Side-chain swaps at the interface between a minibinder and a DUF1801 protein

The target is a bacterial DUF1801 domain-containing protein, and the sequence used here may represent a single domain of it.

Target sequence: MGSGSSEQATGAAASRLIDQRLLDLGDWRAETLARMRALILEADSEMTEEWKWATPVWSHHGIVCTGESYKKAVKLTFAKGASVPDPKGLFNSSLEGNTRRAIDIQEGETVDARAFKALVKAAVAINLESKSKPKASRAKSKPTPK

The binder is a three-helix miniprotein of 66 residues, with the starting sequence: MLTLIERYRALAAEMSKYAEVYAYKAGDPEADEYVRKMSKALQKLKDEIRSKLGDEGFDLLLMFEQ

The predicted pose of the binder on its target:
């Protein structure tokens, strides 16, 4: 296939790298990310795992979210989070982004599992709508900052 | 800053290229150590770049780029 970079993997290859990332973290971030991974896969039986940008990625008709770890947080970034309904206010990071929103989880924090799975399902729904031919419009290209 | 971004991209690309091999070699101590070293270096680079560019800057330059 070599149509461009080989910077992504899917299926079993991606899952093995995600597994190893969890083992290599070796602390509360591994447990947190593993729990969020399970909730993502629970939310959507057609969710796929990918490895892109050296990062776990979960996709269904496009990217749904990524799962990152850094020194003091686990971060879930929703690629189209600005368009995803978030009635429980789970997004707490990347709030200035035009399209992306994120959830930063610090040590000892939990995320409401039911609300998170609803958020994931809503993000998938946006992908399915975006699969449709987008409307050709200036309004689409000029979102108002918050 | 450019050096950090170039190092991140190069190492991320290497890890992705290794993915197909690692699907079969996961559990082998040498392969696991290689992946671990790349992951640690990437996480350090990611933290440094995000601290300088913020989340949106990192995402625009190093993730979600197409």
């Amino acid at each position: 296939m070599g149509s461009g970079s080989s910077e992504q993997a899917t299926g079993a290859a991606a899952s093995r790298l995600i597994d190893q990332r969890l083992l290599d973290l070796g602390d509360w971030r591994a447990e947190t990310l593993a729990r969020m991974r399970a909730l993502i896969l629970e939310a959507d039986s057609e969710m796929t795992e990918e490895w892109k940008w050296a990062t776990p990625v979960w996709s269904h008709h496009g990217i749904v979210c990524t799962g990152e770890s850094y020194k003091k947080a686990v971060k879930l970034t929703f690629a189209k989070g600005a368009s995803v309904p978030d009635p429980k206010g789970l997004f707490n990071s990347s709030l200035e982004g035009n399209t992306r929103r994120a959830i930063d989880i610090q040590e000892g924090e939990t995320v409401d599992a039911r609300a998170f799975k609803a958020l994931v399902k809503a993000a998938v729904a946006i992908n399915l709508e975006s699969k449709s031919k987008p409307k050709a419009s200036r309004a689409k290209s000029k979102p108002t900052p918050k | 800053m450019l050096t950090l971004i170039e190092r991140y991209r190069a190492l991320a690309a290497e890890m992705s290229k290794y993915a197909e091999v690692y699907a079969y070699k996961a559990g082998d101590p040498e392969a696991d150590e290689y992946v671990r070293k790349m992951s640690k270096a990437l996480q350090k680079l990611k933290d440094e770049i995000r601290s300088k560019l913020g989340d949106e800057g990192f995402d625009l330059l190093l993730m979600f780029e197409q």

The site on the target spans a helical face bearing R16, L17 and Q20, the tryptophans W51 and W53, and a strand surface where T66 and T77 lie among the charged E68, K75 and loop residue R100. In the starting design, the binder's first two helices cover the helical face and the tryptophans, while its third helix and C-terminal loop meet the strand surface. All structures and effects on binding described here are computed predictions, not measurements. Each mutant is made from, and compared with, the best design so far, called the current lead.

The first mutant combines L11A, at a helix 1 position with no steady target contact, and M63Y, which replaces a loop methionine lying against target W53, T55, T66 and E68. According to the structural model, the pair greatly decreases binding. Y63 hydrogen-bonds to T55 and E68 but leaves T66, so the polar bonds may not repay the lost fit, although L11A could also contribute.

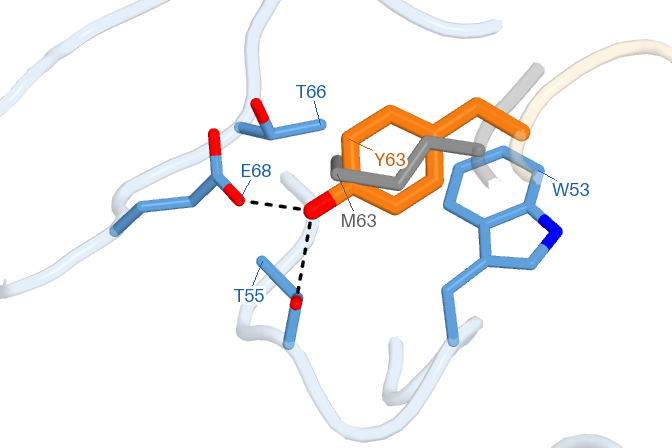
M63Y, with the old side chain in gray, the new one in orange and target W53, T55, T66 and E68 in blue. The close-ups each come from a single predicted structure, whose polar contacts are dashed; the description keeps to bonds found in a majority of the models.

R50P replaces a helix 2 arginine that forms a salt bridge with target E68 and sits near the like-charged K75. Following this swap, the complex shows impaired predicted binding. The proline rests on target Y70, and both binder positions 46 and 50 lose their bridges to E68. Proline probably costs helix regularity as well as charge.

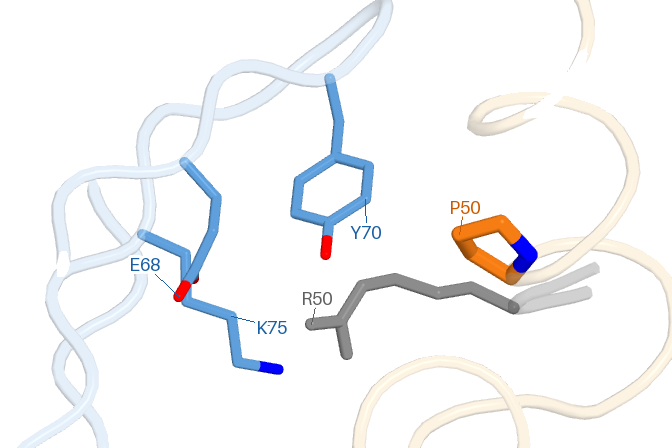
R50P beside target E68, Y70 and K75.

K17R, at a helix 1 lysine that grazes target S6, is paired with M63Y at the methionine contacting W53, T55, T66 and E68. Evaluated computationally, the pair hurts binding severely. Y63 now lies against W53, T66 and R100, while binder F64 loses T66 and T77, suggesting that the new ring crowds its neighbour. R17 makes no lasting contact.

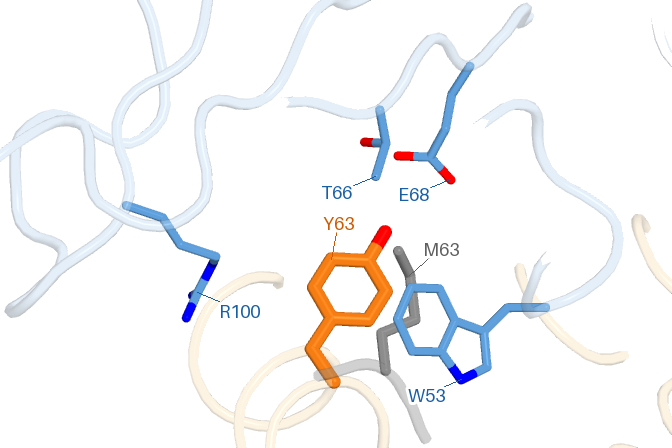
M63Y with target W53, T66, E68 and R100, the old binder overlaid on the new pose.

M63F and F64Y change the same methionine and the adjacent phenylalanine, which nestles among target W53, T66, T77, A79 and R100. Together they likely make a looser binder than the current lead. F63 keeps only W53, Y64 has no steady partner, and the salt bridges from binder R50 and D59 disappear. The enlarged pair apparently fails to seat on the strands.

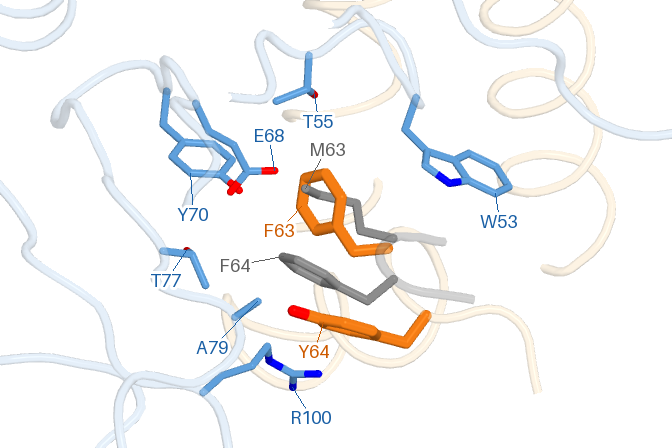
M63F and F64Y with target W53, T55, E68, T77, A79 and R100.

E65N neutralises a loop glutamate lying near target E7, another acid. With it installed, the design is expected to prove a roughly equivalent binder, and the swap is not kept. N65 has no stable contact, so the repulsion it removes may have been minor.

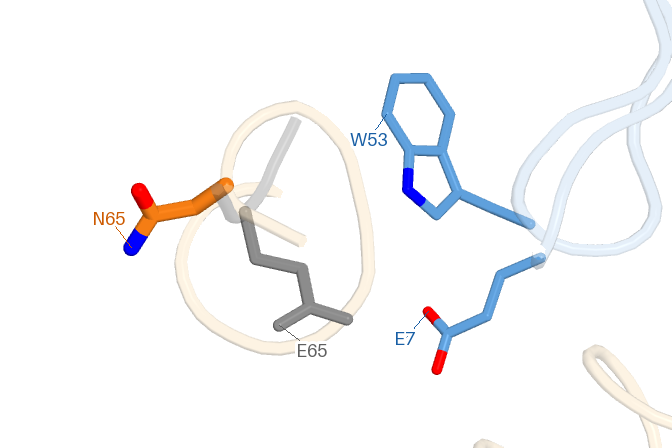
E65N near target E7 and W53.

R50P and E56Q replace residues in helices 2 and 3 that form salt bridges with target E68 and R100, respectively. According to the model, they decrease binding. Neither new residue holds the target, and binder K46 again loses E68. Lost charge pairing is a plausible cause, though the share of E56Q is unclear.

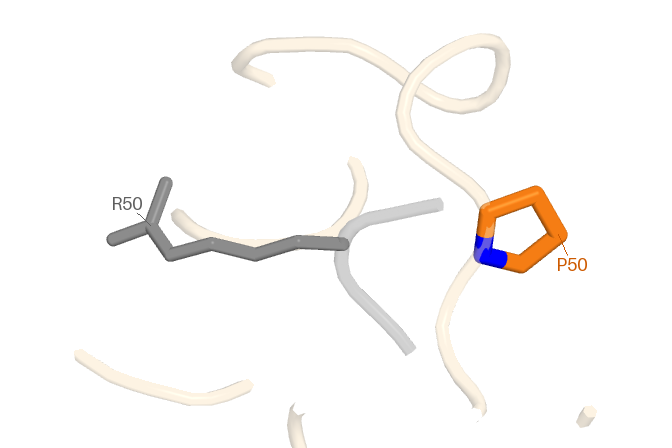
R50P, with the old binder overlaid on the new pose and no target residue near enough to draw.

K17E reverses the charge of the lysine beside target S6, and M63F replaces the methionine on W53, T55, T66 and E68. Following these swaps, the modelled complex shows greatly impaired binding. E17 has no steady contact, while F63 moves onto target I63, T66, T77, A79 and R100. Binder F64 loses T66 and T77, as though the two rings compete for one seat.

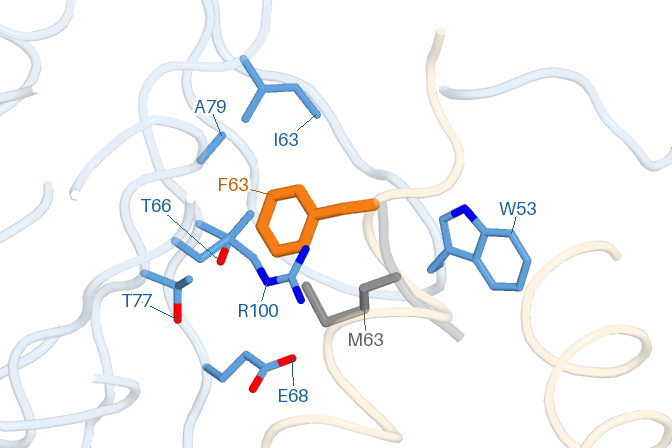
M63F among target W53, I63, T66, E68, T77, A79 and R100.

Y22F removes the hydroxyl from a helix 1 tyrosine that lies on target R16, L17 and Q20 and hydrogen-bonds to Q20. In the computed evaluation it helps binding, and this mutant becomes the current lead. F22 keeps all three neighbours without the hydrogen bond, and binder A12, A13 and M15 gain contacts with target A54, E7 and L17, respectively. A plain ring may suit the leucine and the aliphatic stems around it, letting helix 1 settle closer.

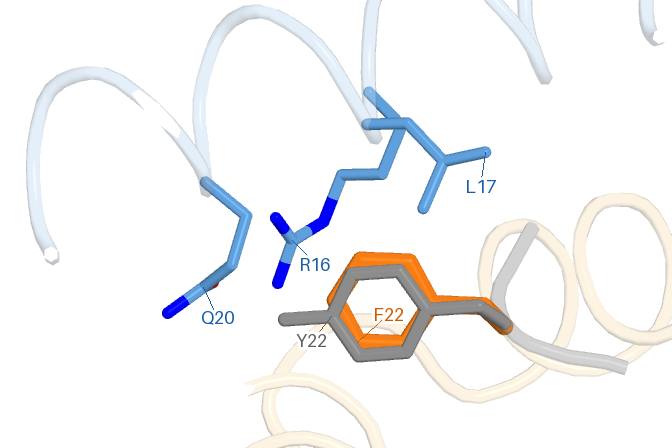
Y22F against target R16, L17 and Q20.

D59F replaces a helix 3 aspartate close to the like-charged target E68, and E65D shortens the loop glutamate, which now only brushes S6 and W53. The pair likely makes a tighter binder, and both swaps join Y22F in the current lead. F59 lies across target K75, T77 and R100, and D65 rests against W53. Exchanging repulsion for aromatic packing along long basic side chains is a reasonable explanation, but the two contributions are not separated.

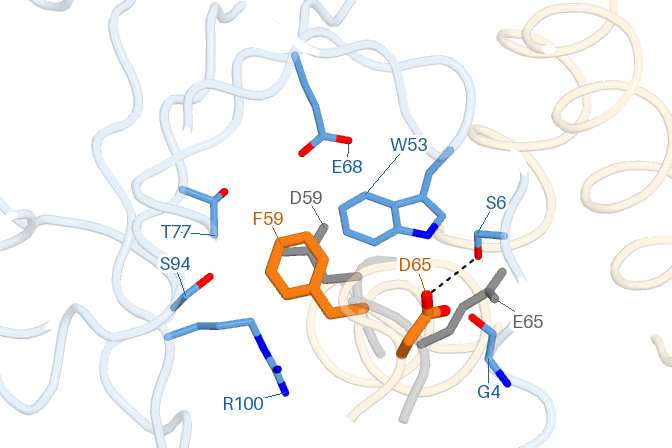
D59F and E65D with target S6, W53, E68, T77 and R100.

K25F alters a loop lysine at the edge of target R16, and L62I a helix 3 leucine in marginal contact with W53. With both installed, the design is predicted to prove a far inferior binder. It cannot be placed reliably on the target, so no contacts explain the result.

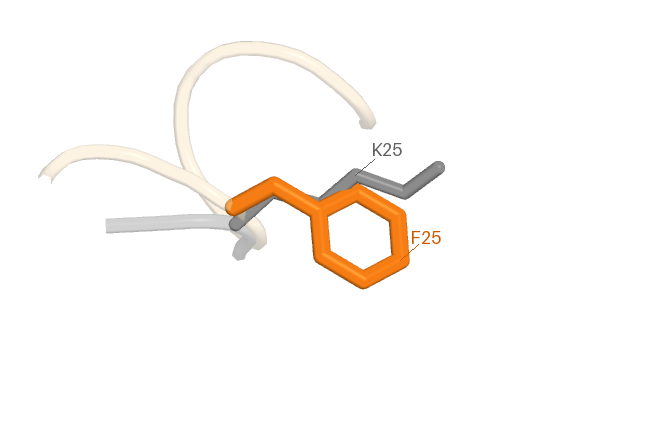
K25F overlaid on the earlier design's pose, with no target residue near enough to draw.

M63Y is next made alone, at the methionine that still touches target W53, T55, T66 and E68. According to the structural model, it sharply decreases binding. The tyrosine keeps W53 and hydrogen-bonds to T55 and E68, but gives up T66. Here the loss belongs to position 63 itself, where a flexible, unbranched chain seems to fit a space that a rigid ring cannot.

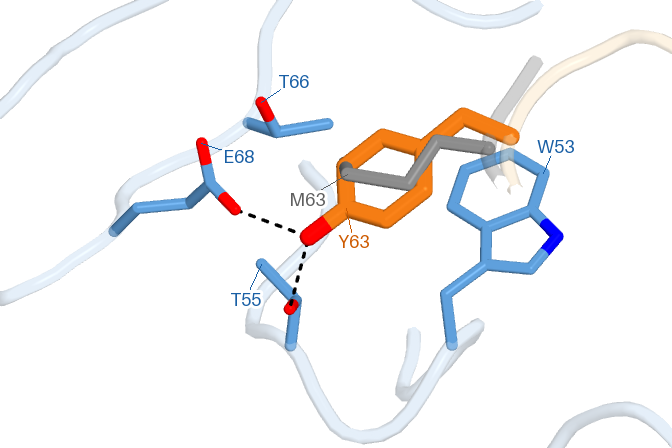
M63Y with target W53, T55, T66 and E68.

M15Y replaces the helix 1 methionine resting on target W51, and D47L a helix 2 aspartate that skims Y70. Following these swaps, predicted binding is severely impaired. L47 meets Y70, but Y15 contacts L17 instead of W51, and the binder shifts, breaking the hydrogen bond from its Y8 to the W53 backbone. The new packing seems to come at the expense of helix 1's placement.

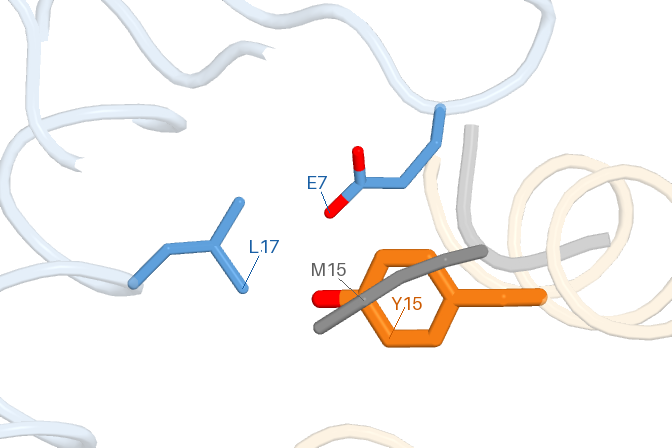
M15Y with target E7 and L17, the old binder overlaid on the new pose.

E56Q changes the glutamate bridged to target R100, and F64V the ring among W53, T66, T77, A79 and R100. Evaluated in the model, the pair hurts binding. Q56 touches target E96, while V64 scarcely reaches W53. Valine is probably too short for this hollow, and the lost salt bridge may add to the cost.

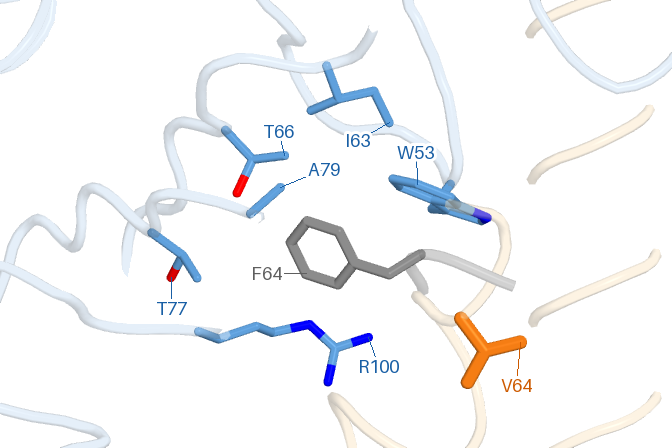
F64V with target W53, I63, T66, T77, A79 and R100.

A12Q lengthens a helix 1 alanine that sits against target W53. It likely makes a much looser binder than the current lead. Q12 retains W53 and adds A54, so the contacts alone do not explain the loss. One possibility is that a polar amide is poorly accommodated where a methyl group suffices.

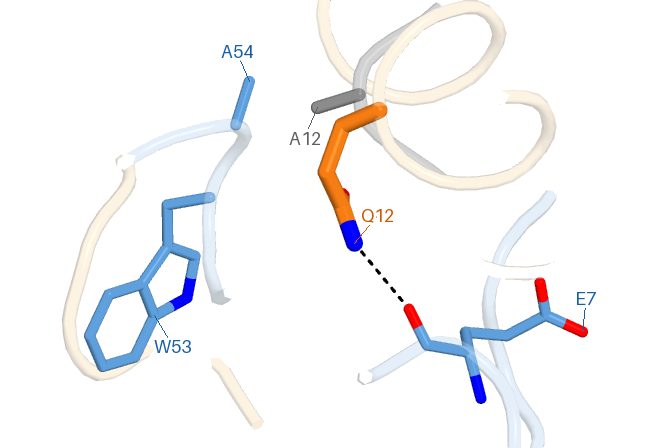
A12Q beside target E7, W53 and A54.

F22Y and D65E restore two starting residues, replacing the ring on target R16, L17 and Q20 and the aspartate on W53. With these installed, the design is expected to be a far inferior binder. Y22 regains its hydrogen bond to Q20 and E65 forms one to S5, but binder A19 loses target L17 and binder D32 loses a salt bridge to R16. F59 is still present, which suggests that it does not account for the current lead's advantage by itself.

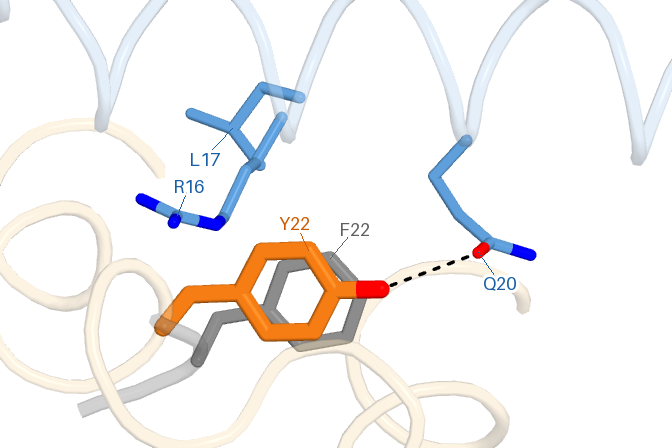
F22Y against target R16, L17 and Q20.

A26Y enlarges a loop alanine that grazes target R16, and F64I replaces the phenylalanine contacting W53, T66, T77, A79 and R100. According to the model, binding decreases greatly. Y26 leans on R16, but I64 finds no steady contact and binder M63 loses T66. Like tyrosine and valine, isoleucine appears unable to fill the phenylalanine's place, although none of the three is tested alone.

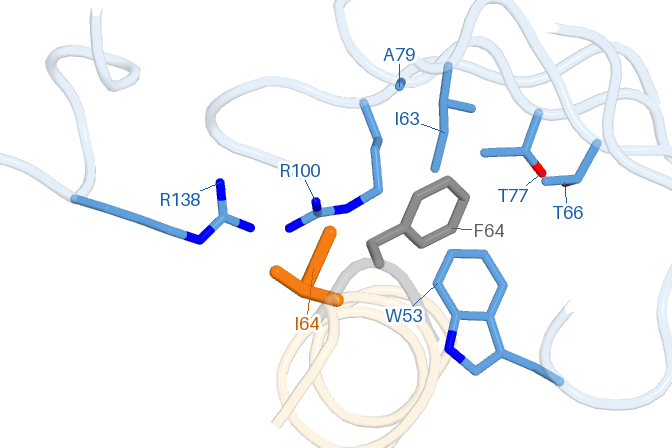
F64I with target W53, I63, T66, T77, A79 and R100.

Y8I and A12G alter two helix 1 residues at target W53, the tyrosine hydrogen-bonded to its backbone and the alanine packed against it. Following these swaps, the complex shows heavily impaired binding in the prediction. I8 touches W53, G12 only brushes target Q8, and the binder moves, losing the contacts of its M15 with W51 and its S16 with E7. Removing a hydrogen bond while adding a flexible glycine plausibly unseats the helix.

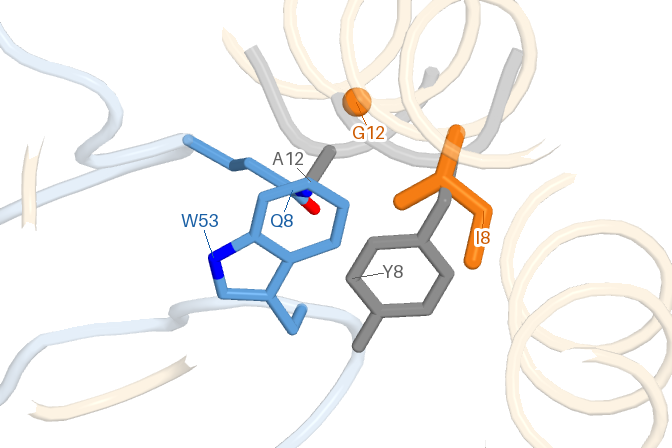
Y8I and A12G with target Q8 and W53, the old binder overlaid on the new pose.

M15W replaces the methionine on target W51, and F59H the ring across K75, T77 and R100. In the computed evaluation, the pair hurts binding badly. W15 keeps W51 and reaches D24, while H59 keeps T77 and hydrogen-bonds to E68 but leaves K75 and R100. Binder Y8 and S16 lose their bonds to the target backbone, suggesting that the bulky indole levers helix 1 away, though either swap could be responsible.

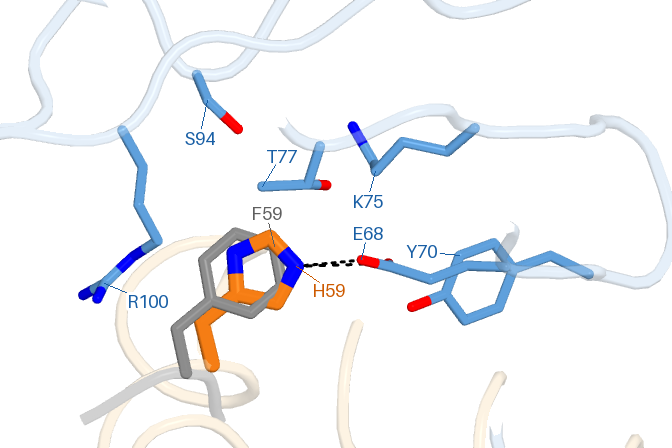
F59H with target E68, Y70, K75, T77, S94 and R100.

L60D and L62I change two helix 3 leucines that lightly touch target R100 and W53, respectively. They likely make a tighter binder, and both are carried forward. D60 forms a salt bridge with R100, and I62 makes a backbone hydrogen bond with W53. An acid probably suits the arginine better than a scarcely engaged leucine, though neither swap is isolated. The acceptance of I62 here also hints that K25F was the liability in their earlier pairing.

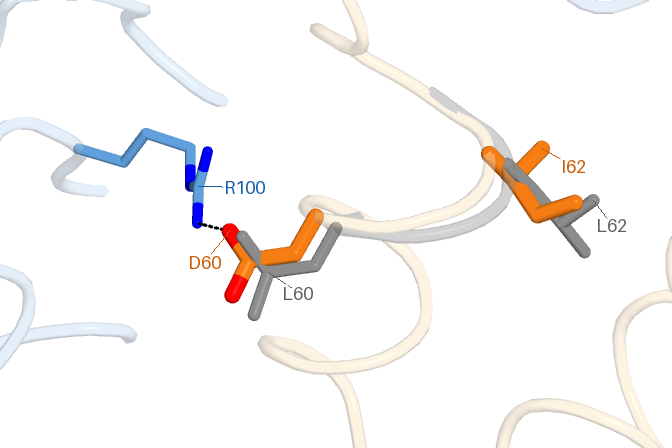
L60D and L62I with target R100.

This design, carrying Y22F, D59F, L60D, L62I and E65D, is the best overall. Its interface is modelled with confidence, and its predicted binding is far better than that of the start.

Final sequence: MLTLIERYRALAAEMSKYAEVFAYKAGDPEADEYVRKMSKALQKLKDEIRSKLGDEGFFDLIMFDQ

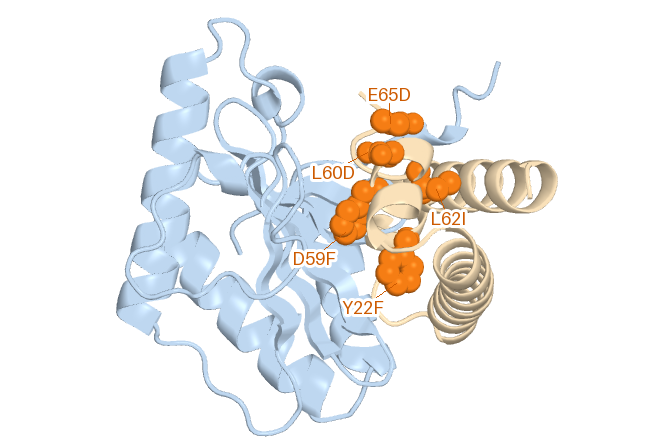
The final complex, with the target in pale blue, the binder in pale orange and the side chains that differ from the start as orange spheres.

The predictions favor a binder that surrounds target W53 with closely fitted side chains. In helix 1, these are a tyrosine at position 8 that bonds to the target backbone and a small alanine at 12, with methionine at 15 on neighbouring W51. In the C-terminal loop, they are a flexible methionine at 63 and a phenylalanine at 64 that reaches T66, T77 and A79. Phenylalanine is preferred to tyrosine at binder position 22, against the target helix. Phenylalanine at 59, isoleucine at 62 and aspartate at 65 are favored as members of paired swaps. Complementary charges border this packing, with binder D32, K46 and D55 meeting target R16, E68 and K75, and binder E56 and D60 sharing R100.

The clearest things to avoid, on these predictions, are an aromatic ring at 63, glutamine at 12 and proline at 50. Paired swaps also argue against rings at 15 and against replacing F64. Added hydrogen bonds repeatedly fail to compensate for disturbed packing, so the modelled target favors fit first, with polar contacts added where they leave that fit intact.